# Reading a Binder Interface Through Its Substitutions

The target is a DUF6916 domain-containing protein from Alphaproteobacteria, and the sequence used here may be one domain of a longer protein. Every structure and every outcome below comes from computer prediction; nothing has been measured at the bench.

Target sequence: MKLPTPEDFEPWVGKVVRVLTVPEPVEVRLLRLHRKAHLVNEFREPFTLIFESPETVYLLDETYEFDCGNGGPYPIAISQLQPRPGQPRLYQATFC

The binder is a minibinder of 66 residues, built from helices.

Starting binder sequence: YLESLLRNEEKFFDFLTDVINFAPKKEKKEVVRRLERILRKSPKVSRRIRSMFKNFKISIEMLLAA

Computed backbone of the complex, before any changes:
């Protein structure tokens, strides 16, 4: 059994990631990985991922499989951040 | 008491982190079950808290499959 870690996603930062939607995959970019290193635990360092999509791409608050070549697919639940009209959409995923 | 955590994202995050790191398997399962029930009845819970719970549930399922 294998939990995802921040190290699994660090190679994805700045890169285009495929979200395995139907009928066809969509592309987003992993904009930022934010570690919550102030809370050190014995199991897994908590972290947050921020994804960016073009305004024309709209992902729901759902679990999707995210794939960036060698690292995926990983099931990740996202929520959309405050919409910014005329700007790319942002999504957040928080891992405890 | 669990319902009060749903109003504070930081407290909810801390609670889930404690459960995933320290609770025995039976307690992990029970927390998932109780939160699922509460979230179904709680329409005002933020989108971030709901998605945080979804990732927590995925993590618990992976741990318990071992």
């Amino acid at each position: 059994m294998k939990l995802p870690t921040p190290e699994d996603f660090e190679p994805w930062v700045g890169k285009v990631v495929r979200v395995l939607t139907v009928p066809e995959p969509v592309e987003v970019r992993l904009l930022r990985l934010h570690r919550k290193a102030h809370l050190v635990n014995e199991f897994r360092e908590p972290f947050t991922l921020i994804f960016e999509s073009p305004e024309t791409v709209y992902l729901l608050d759902e679990t999707y499989e995210f794939d960036c070549g060698n690292g995926g697919p990983y099931p990740i639940a996202i929520s959309q951040l405050q919409p910014r009209p005329g700007q790319p959409r942002l999504y957040q995923a928080t891992f405890c | 008491y669990l319902e009060s955590l749903l109003r504070n994202e930081e407290k909810f995050f801390d609670f889930l982190t404690d459960v995933i790191n320290f609770a025995p398997k039976k307690e992990k399962k029970e927390v998932v079950r109780r939160l699922e029930r509460i979230l179904r009845k709680s329409p005002k819970v933020s989108r971030r808290i709901r998605s945080m719970f979804k990732n927590f549930k995925i993590s618990i399922e992976m741990l318990l499959a071992a």

The site on the target mixes oily and polar surface. Met1 and Leu3 lie in a loop at the start of the chain, and Phe43, Arg44 and Pro46 in another loop. Strands supply Pro75, Ala77, Thr94 and Phe95, while Lys36 and Asp61 add opposite charges at separate points. The binder meets this surface with its second and fourth helices. In the starting model, helix 2 places Phe13 against the target's Lys36, Pro46, Thr94 and Cys96, and Ile20 and Asn21 against Phe43. Helix 4 brings Arg47 to Asp61, Asn55 to the strand backbone at Ala77 and Thr94, and Met62 to Met1, Leu3 and Pro75.

Each mutant below is compared with the incumbent, the best design so far. Try answering each question before reading on.

## 1. Asp18Leu, Asn21Glu and Met62Ile

If we make Asp18Leu and Asn21Glu in helix 2 and Met62Ile in helix 4, do we lose affinity?

Prediction: No, we gain it. The mutant becomes the incumbent.

Position 18 has no steady target contact before or after. Asn21 packs against the target's Phe43; Glu21 touches more lightly but more widely, grazing Val40, Glu42, Phe43 and Arg44. Met62 rests on Met1, Leu3 and Pro75, whereas Ile62 gives up Pro75 and takes in Lys2. Glu21's negative charge near Arg44 may help, though the three substitutions cannot be separated.

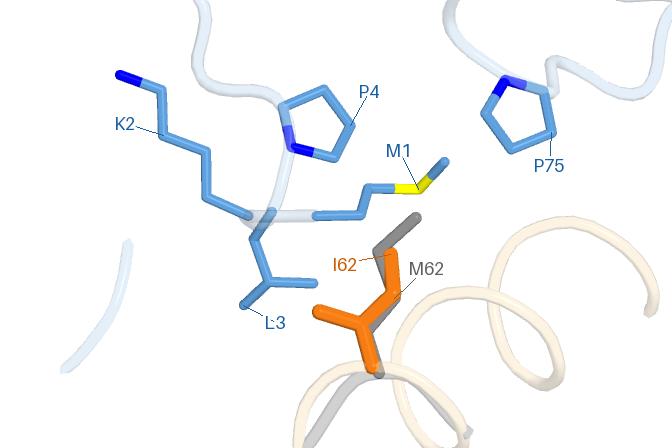
Met62Ile in close-up, with the old side chain gray, the new one orange and the target's Met1, Lys2, Leu3, Pro4 and Pro75 blue. Here and below, any dashes link polar atoms that lie close in one sampled model; the text counts only contacts that most of the models share.

## 2. Glu10Asp

Is Glu10Asp, in helix 2, deleterious to binding of the target?

Prediction: No, it is neutral. The incumbent stays.

Glu10 only grazes the target's Lys36, and the shorter Asp10 makes no steady contact at all. Both side chains are negatively charged, which probably explains why so little changes beside a lysine.

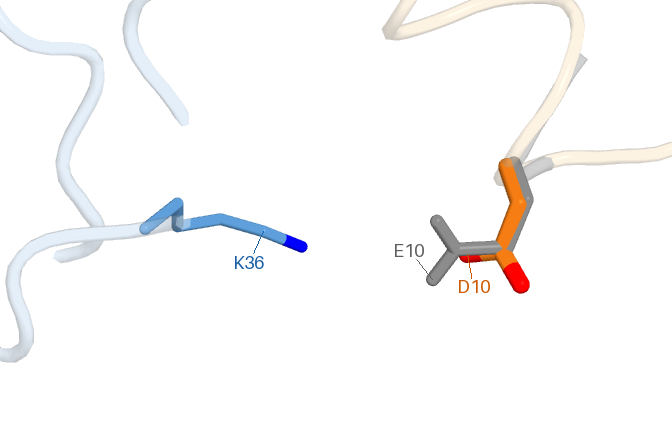
Glu10Asp in close-up, with the target's Lys36.

## 3. Asp14Thr and Asn55Phe

Would Asp14Thr in helix 2 and Asn55Phe in helix 4 likely compromise the hold of the binder on the target?

Prediction: Yes, they likely compromise it, and by a large margin. The incumbent stays.

Asp14 has no steady contact to lose. Asn55 has several: its side chain hydrogen-bonds to the backbone of the target's Ala77 and Thr94, and it packs on Ala77 and Phe95. The mutant cannot be placed on the target with confidence, so it offers no new contacts to read. Phenylalanine's side chain cannot form those hydrogen bonds, a likely part of the problem, although the substitutions were tested together.

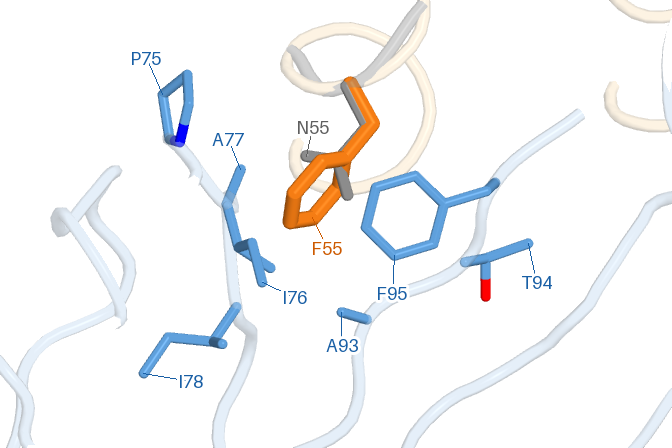
Asn55Phe laid onto the earlier design's pose, with the target's Pro75, Ala77, Thr94, Phe95 and neighbors.

## 4. Glu10Leu

Evaluate Glu10Leu: better binder, worse binder, or equivalent?

Prediction: Worse binder. The incumbent stays.

Glu10's light touch on Lys36 gives way to Leu10 packing on the target's His38. Contacts shift elsewhere too. Binder residues Ile20 and Glu21 now pack on Arg44, but Met52 loses Cys96, and Ser51 trades its packing on Ala77 and its hydrogen bond to Ser79 for a hydrogen bond to Ala77's backbone. Leucine removes a negative charge near Lys36, which may account for the drop.

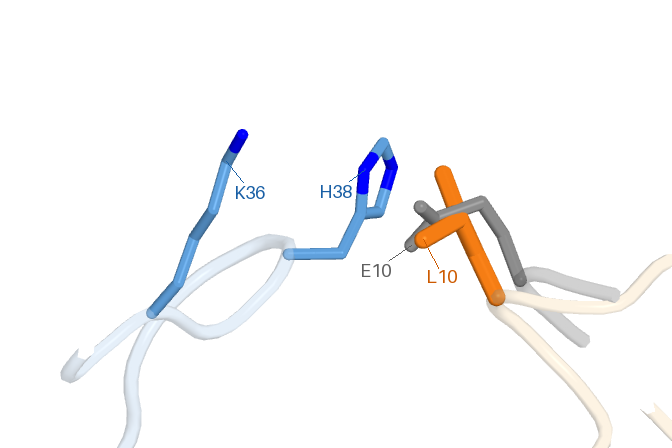
Glu10Leu in close-up, with the target's Lys36 and His38.

## 5. Arg7His, Lys29Arg and Val31Thr

Is binding to the target preserved in the variant carrying Arg7His in helix 1 with Lys29Arg and Val31Thr in helix 3?

Prediction: No, it's reduced. The incumbent stays.

None of these three positions has a steady target contact, either before or after substitution. The contacts therefore don't explain the result. An effect on the binder's own fold is possible, but nothing here shows it.

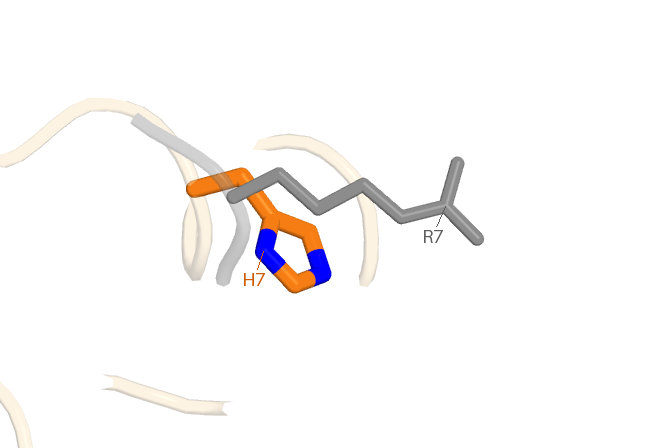
Arg7His in close-up, where no target residue is close enough to be drawn.

## 6. Phe13Ile, Leu16Gly and Phe22Leu

Do Phe13Ile, Leu16Gly and Phe22Leu, all in helix 2, leave binding unchanged?

Prediction: No, binding goes up. The mutant becomes the incumbent.

Ile13 keeps Phe13's packing on the target's Lys36, Pro46 and Thr94 but lets go of Cys96. Gly16 barely reaches Cys96, where Leu16 had packed. Leu22 gains Phe43, which Phe22 did not steadily touch.

Around them, Phe12 picks up Cys96, Asp14 picks up Leu39 and Thr17 picks up Phe43. In exchange, Met52 loses Cys96, Ser59 loses its hydrogen bond to Arg44, and Leu63 loses Phe43. Smaller side chains may let helix 2 settle differently, but the trio must share the credit.

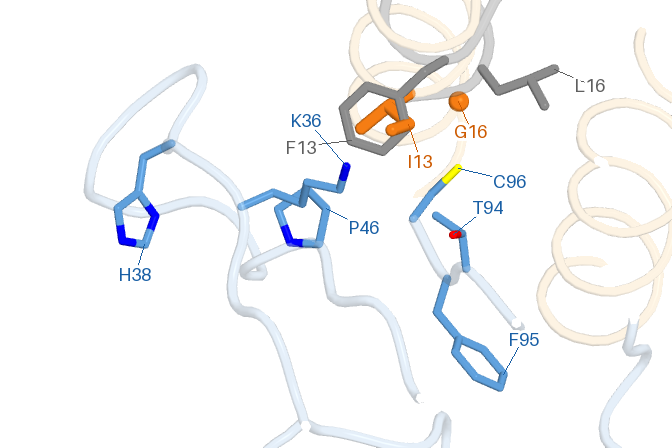
Phe13Ile and Leu16Gly in close-up, with the target's Lys36, Pro46, Thr94, Cys96 and neighbors.

## 7. Arg47Tyr

If we make Arg47Tyr in helix 4, do we lose affinity?

Prediction: Yes, affinity falls, and steeply. The incumbent stays.

Arg47 forms a salt bridge with the target's Asp61. The model finds no trustworthy placement for the tyrosine mutant, so its own contacts are unknown. Tyrosine is bulky and aromatic but carries no positive charge to pair with Asp61, and that loss is the likely reason. With only one substitution, the predicted drop belongs to this position.

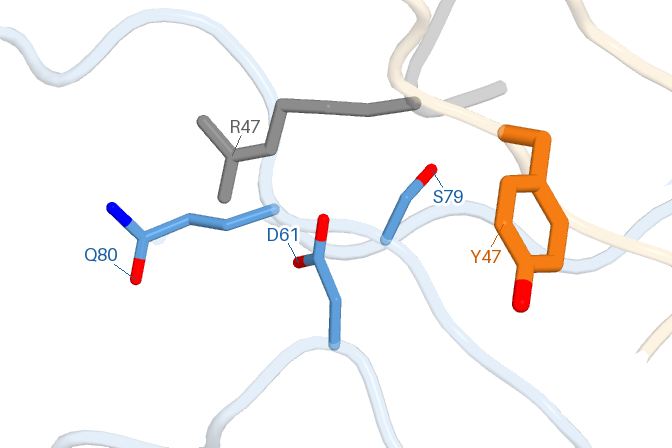
Arg47Tyr laid onto the earlier design's pose, with the target's Asp61, Ser79 and Gln80.

## 8. Ser51Arg, Ile58Leu and Ile62Val

Are Ser51Arg, Ile58Leu and Ile62Val, all in helix 4, deleterious to binding of the target?

Prediction: Yes, strongly deleterious. The incumbent stays.

Ser51 packs on the target's Ala77 and Ile78 and hydrogen-bonds to Ser79. Arg51 reaches further, packing on Asp61, Ala77, Ile78 and Ser79 and hydrogen-bonding to Asp61's backbone. Leu58 stays on Pro75, just as Ile58 did. Val62 keeps only Lys2, losing Met1 and Leu3, and Asp14 loses Leu39. Valine's smaller side chain may cost grip at the target's first residues, but the trio can't be untangled. The extra contacts of Arg51 clearly don't guarantee a better prediction.

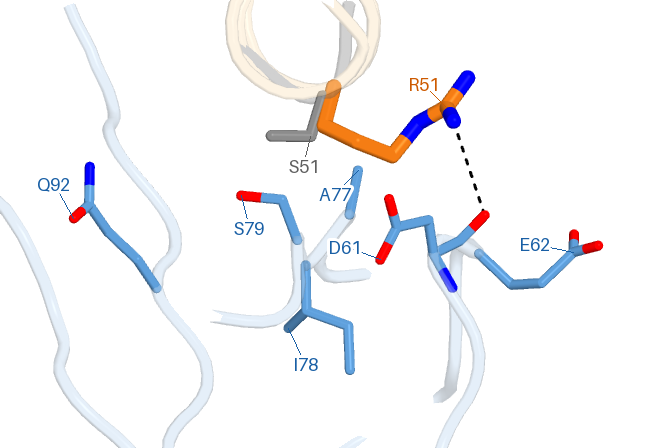
Ser51Arg in close-up, with the target's Asp61, Ala77, Ile78, Ser79 and neighbors.

## 9. Asp14Met, Arg48Val and Met52His

Would Asp14Met in helix 2, with Arg48Val and Met52His in helix 4, likely compromise the hold of the binder on the target?

Prediction: Yes, likely compromising it severely. The incumbent stays.

In the incumbent, Asp14 packs on the target's Leu39, Arg48 packs on and hydrogen-bonds to Gln92, and Met52 packs on Thr94. The mutant's position on the target is too uncertain to compare contacts. Valine's nonpolar side chain cannot hydrogen-bond to Gln92, which may contribute, but any of the three could be responsible.

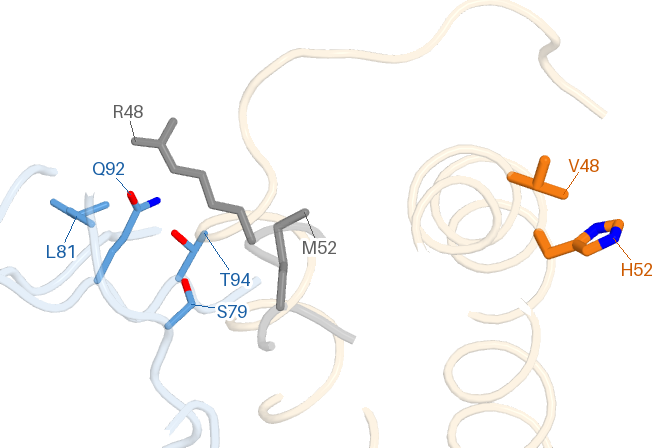
Arg48Val and Met52His laid onto the earlier design's pose, with the target's Ser79, Leu81, Gln92 and Thr94.

## 10. Glu10Asp and Ala66Gln

Evaluate Glu10Asp in helix 2 together with Ala66Gln in the loop at the chain's end: better binder, worse binder, or equivalent?

Prediction: Better binder. The mutant becomes the incumbent.

Glu10 has no steady contact in this incumbent, while Asp10 forms a salt bridge with the target's Lys36. Gln66 grazes Met1, which Ala66 did not reach, and Asp14 loses its packing on Leu39. The new pairing of opposite charges is a plausible source of the gain. Glu10Asp was neutral alone in an earlier background, however, so the changed surroundings or Ala66Gln may matter as well.

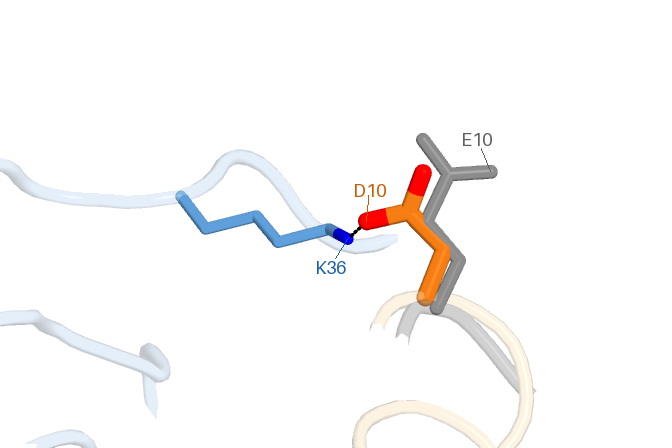
Glu10Asp in close-up, with the target's Lys36.

## 11. Ile13Gln, Leu22Met and Ser51Leu

Is binding to the target preserved in the variant with Ile13Gln and Leu22Met in helix 2 and Ser51Leu in helix 4?

Prediction: No, it's greatly reduced. The incumbent stays.

Ile13 packs on the target's Lys36, Pro46 and Thr94, Leu22 packs on Phe43, and Ser51 packs on Ala77 and Ile78 while hydrogen-bonding to Ser79. No dependable arrangement emerges for the mutant. Leucine cannot replace serine's side-chain hydrogen bond, one possible cause among three substitutions.

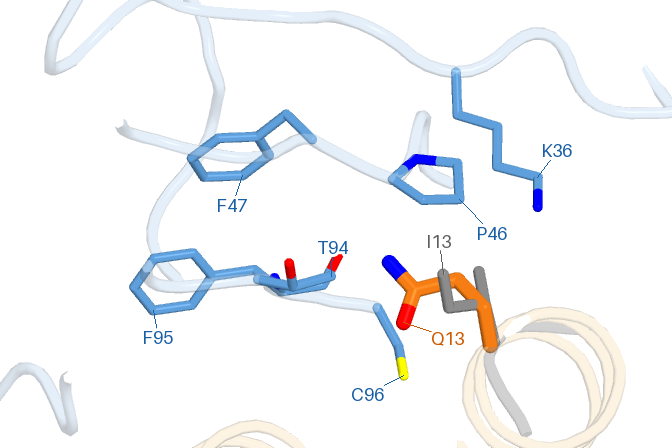
Ile13Gln laid onto the earlier design's pose, with the target's Lys36, Pro46, Thr94, Cys96 and neighbors.

## 12. Arg47Lys and Phe56Gly

Do Arg47Lys and Phe56Gly, both in helix 4, leave binding unchanged?

Prediction: No, binding goes down, and far down. The incumbent stays.

Arg47 holds its salt bridge with the target's Asp61, while Phe56 merely brushes Cys96. The mutant's pose is not reliable enough to say whether Lys47 still pairs with Asp61. Lysine keeps the positive charge, whereas glycine removes an entire aromatic side chain, so Phe56Gly may carry much of the damage. The pair doesn't settle the matter.

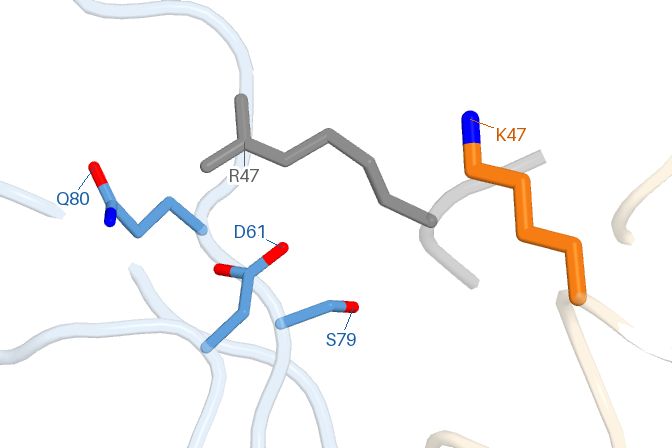
Arg47Lys laid onto the earlier design's pose, with the target's Asp61, Ser79 and Gln80.

## 13. Asp14Ile

If we make Asp14Ile in helix 2, do we lose affinity?

Prediction: No, we gain it. The mutant becomes the incumbent.

Asp14 has no steady contact in this incumbent. Ile14 packs on the target's Leu39 and Val40. Nearby, Asp10 and Ile13 also take up Leu39, and Thr17 moves from Phe43 to Val40. Asp10's salt bridge with Lys36 disappears, yet the prediction still improves. Replacing a charged side chain with a nonpolar one beside leucine and valine is the likely reason, and here a single substitution accounts for the gain.

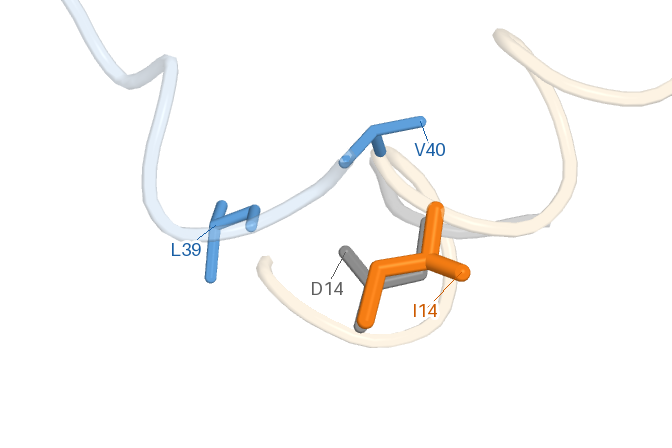
Asp14Ile in close-up, with the target's Leu39 and Val40.

## 14. Ile62Met

Is Ile62Met, in helix 4, deleterious to binding of the target?

Prediction: Yes, highly deleterious. The incumbent stays.

Ile62 packs on the target's Met1, Lys2 and Leu3. Met62 keeps Met1 and Leu3 but exchanges Lys2 for Pro75, and Glu21 loses its hydrogen bond to Arg44's backbone. Methionine is also nonpolar, so polarity isn't the issue; its longer, unbranched shape may suit this spot less well. The contact changes alone look modest for so large a drop.

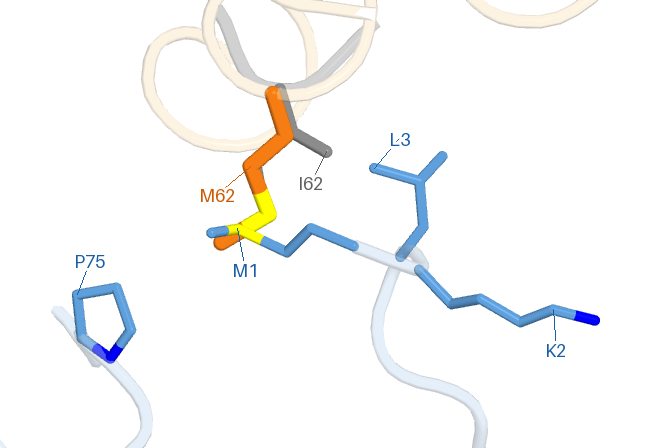
Ile62Met in close-up, with the target's Met1, Lys2, Leu3 and Pro75.

## 15. Arg48Asn, Ser59Val and Gln66Met

Would Arg48Asn and Ser59Val in helix 4, with Gln66Met in the end loop, likely compromise the hold of the binder on the target?

Prediction: Yes, likely compromising it. The incumbent stays.

Asn48 still packs on the target's Gln92, as Arg48 did. Val59 gains Pro4 and Phe95, where Ser59 only grazed Leu3, and Met66 loses Gln66's faint touch on Met1. On balance the contacts don't explain the decline, and the trio leaves its source open.

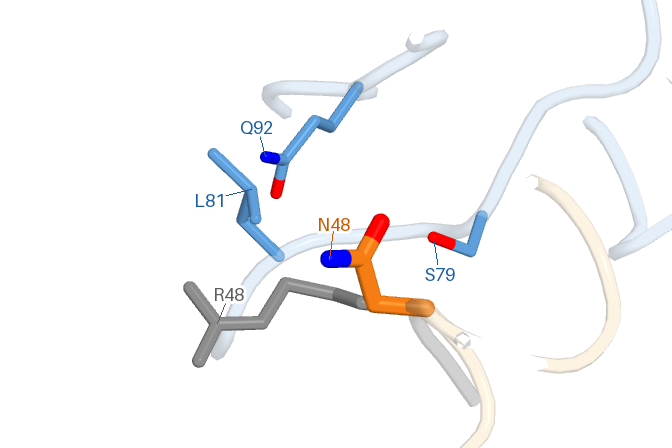
Arg48Asn in close-up, with the target's Ser79, Leu81 and Gln92.

## 16. Lys54Arg

Evaluate Lys54Arg, in helix 4: better binder, worse binder, or equivalent?

Prediction: Equivalent. The incumbent stays.

Lys54 hydrogen-bonds to the backbone of the target's Asp61 and packs on Ala77, and Arg54 does both as well. The two side chains are long and positively charged, so the swap probably preserves what matters here.

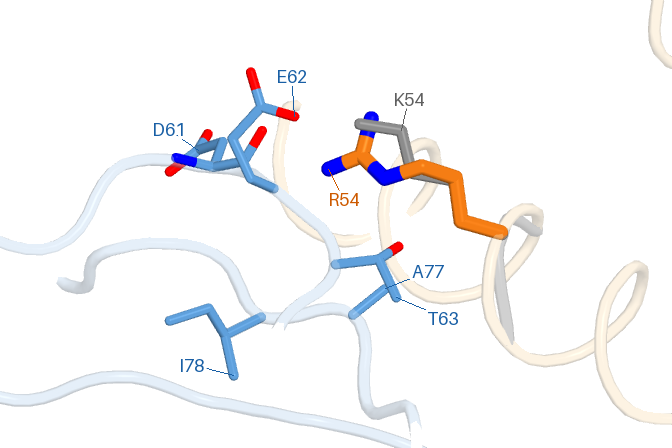
Lys54Arg in close-up, with the target's Asp61, Ala77 and neighbors.

## 17. Ile13Asp, Ile14Phe and Lys54Pro

Is binding to the target preserved in the variant with Ile13Asp and Ile14Phe in helix 2 and Lys54Pro in helix 4?

Prediction: No, it's drastically reduced. The incumbent stays.

Ile13 packs on the target's Leu39, Pro46 and Thr94, Ile14 on Leu39 and Val40, and Lys54 holds Asp61's backbone and Ala77. The mutant yields no pose worth interpreting. Asp13 would put a charge where a nonpolar side chain packs, a plausible fault, but the other two substitutions may weigh just as heavily.

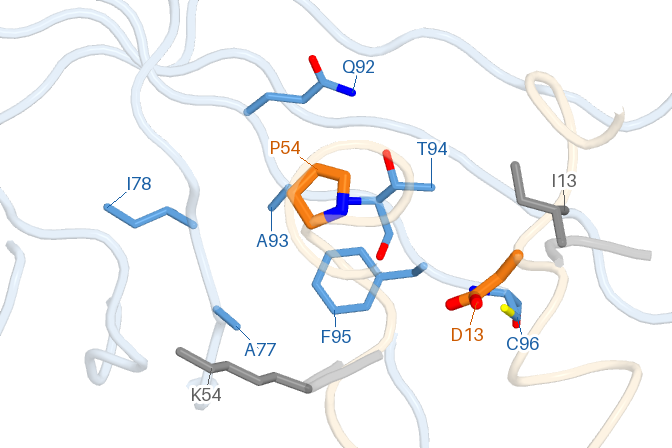
Ile13Asp and Lys54Pro laid onto the earlier design's pose, with the target's Ala77, Thr94, Cys96 and neighbors.

## 18. Phe12Met, Arg48Lys and Ser59Lys

Do Phe12Met in helix 2 and Arg48Lys and Ser59Lys in helix 4 leave binding unchanged?

Prediction: No, binding goes down by a wide margin. The incumbent stays.

Phe12 packs on the target's Cys96, Arg48 packs on Gln92, and Ser59 lightly touches Leu3. Where the mutant's side chains would land is unclear. Lys48 retains a positive charge, while Lys59 introduces one near nonpolar Leu3, which may be unfavorable. The loss of Phe12's aromatic ring can't be excluded either.

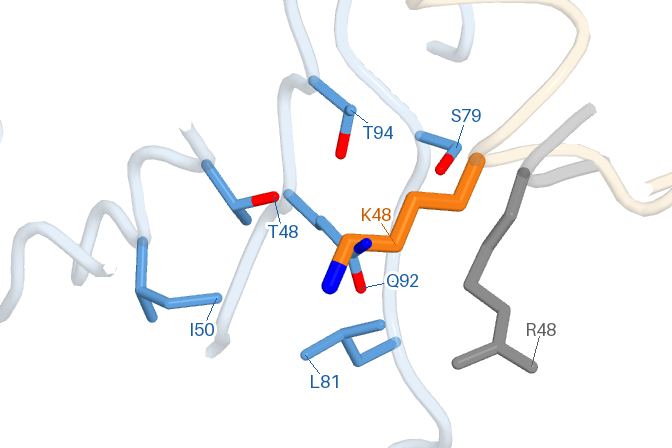
Arg48Lys laid onto the earlier design's pose, with the target's Ser79, Leu81, Gln92, Thr94 and neighbors.

## 19. Phe12Pro, Ile13Met and Asn55Phe

If we make Phe12Pro and Ile13Met in helix 2 and Asn55Phe in helix 4, do we lose affinity?

Prediction: Yes, affinity falls sharply. The incumbent stays.

Phe12 packs on the target's Cys96, and Ile13 on Leu39, Pro46 and Thr94. Asn55 packs on Ala77 and Phe95 and hydrogen-bonds to the backbone of Ala77 and Thr94. The mutant cannot be docked with any certainty. Phenylalanine again removes Asn55's hydrogen-bonding side chain, a likely contributor, though the substitutions in helix 2 may also do harm.

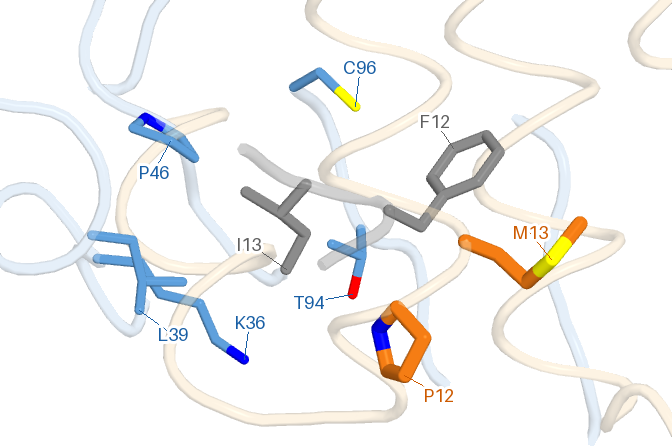
Phe12Pro and Ile13Met laid onto the earlier design's pose, with the target's Lys36, Leu39, Pro46, Thr94 and Cys96.

## The best design

The mutant from section 13 is the overall best, and it is predicted to be far better than the start. It carries Glu10Asp, Phe13Ile, Asp14Ile, Leu16Gly, Asp18Leu, Asn21Glu, Phe22Leu, Met62Ile and Ala66Gln.

Final binder sequence: YLESLLRNEDKFIIFGTLVIELAPKKEKKEVVRRLERILRKSPKVSRRIRSMFKNFKISIEILLAQ

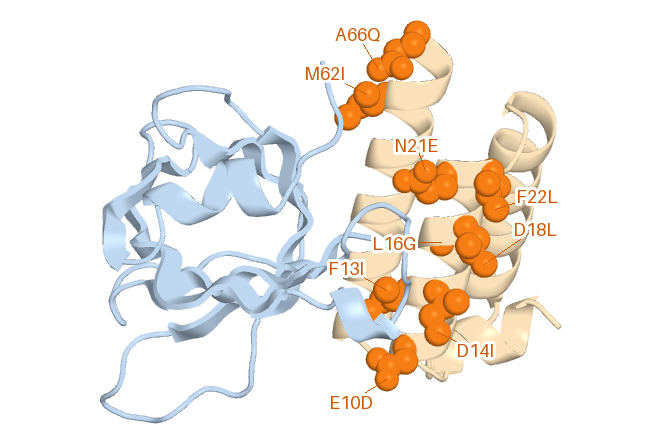
The whole final complex, with the target pale blue, the binder pale orange and the side chains that differ from the start shown as orange spheres.

## What this target wants from a binder

The predictions favor a largely nonpolar helix 2 facing the target's Leu39, Val40, Phe43, Pro46 and Cys96. Isoleucine at 14 has the clearest support, because it was tested alone. Isoleucine at 13 and leucine at 22 arrived together with Leu16Gly, so their separate value is unproven. At position 10, near Lys36, an acidic side chain is favored over leucine, though the final model has no salt bridge there. Glu21 fits beside Arg44 and hydrogen-bonds to its backbone.

Helix 4 needs more exact chemistry. The predictions favor keeping arginine at 47 to pair with Asp61; tyrosine fails alone, while lysine was tried only alongside Phe56Gly. Position 54 accepts either lysine or arginine. Asn55 appears valuable for its hydrogen bonds to the strand backbone, since both mutants with phenylalanine there fall far, each with other substitutions present. Ser51 and Arg48 are best left alone for now, on similarly shared evidence. At 62, against Met1, Lys2 and Leu3, isoleucine is clearly favored over methionine, and valine did poorly within a trio.

The predictions advise against removing the positive charge facing Asp61, replacing Asn55 with an aromatic ring, or assuming that similar nonpolar side chains are interchangeable. They also advise against judging a mutant by its number of contacts, or treating positions away from the interface as free to change.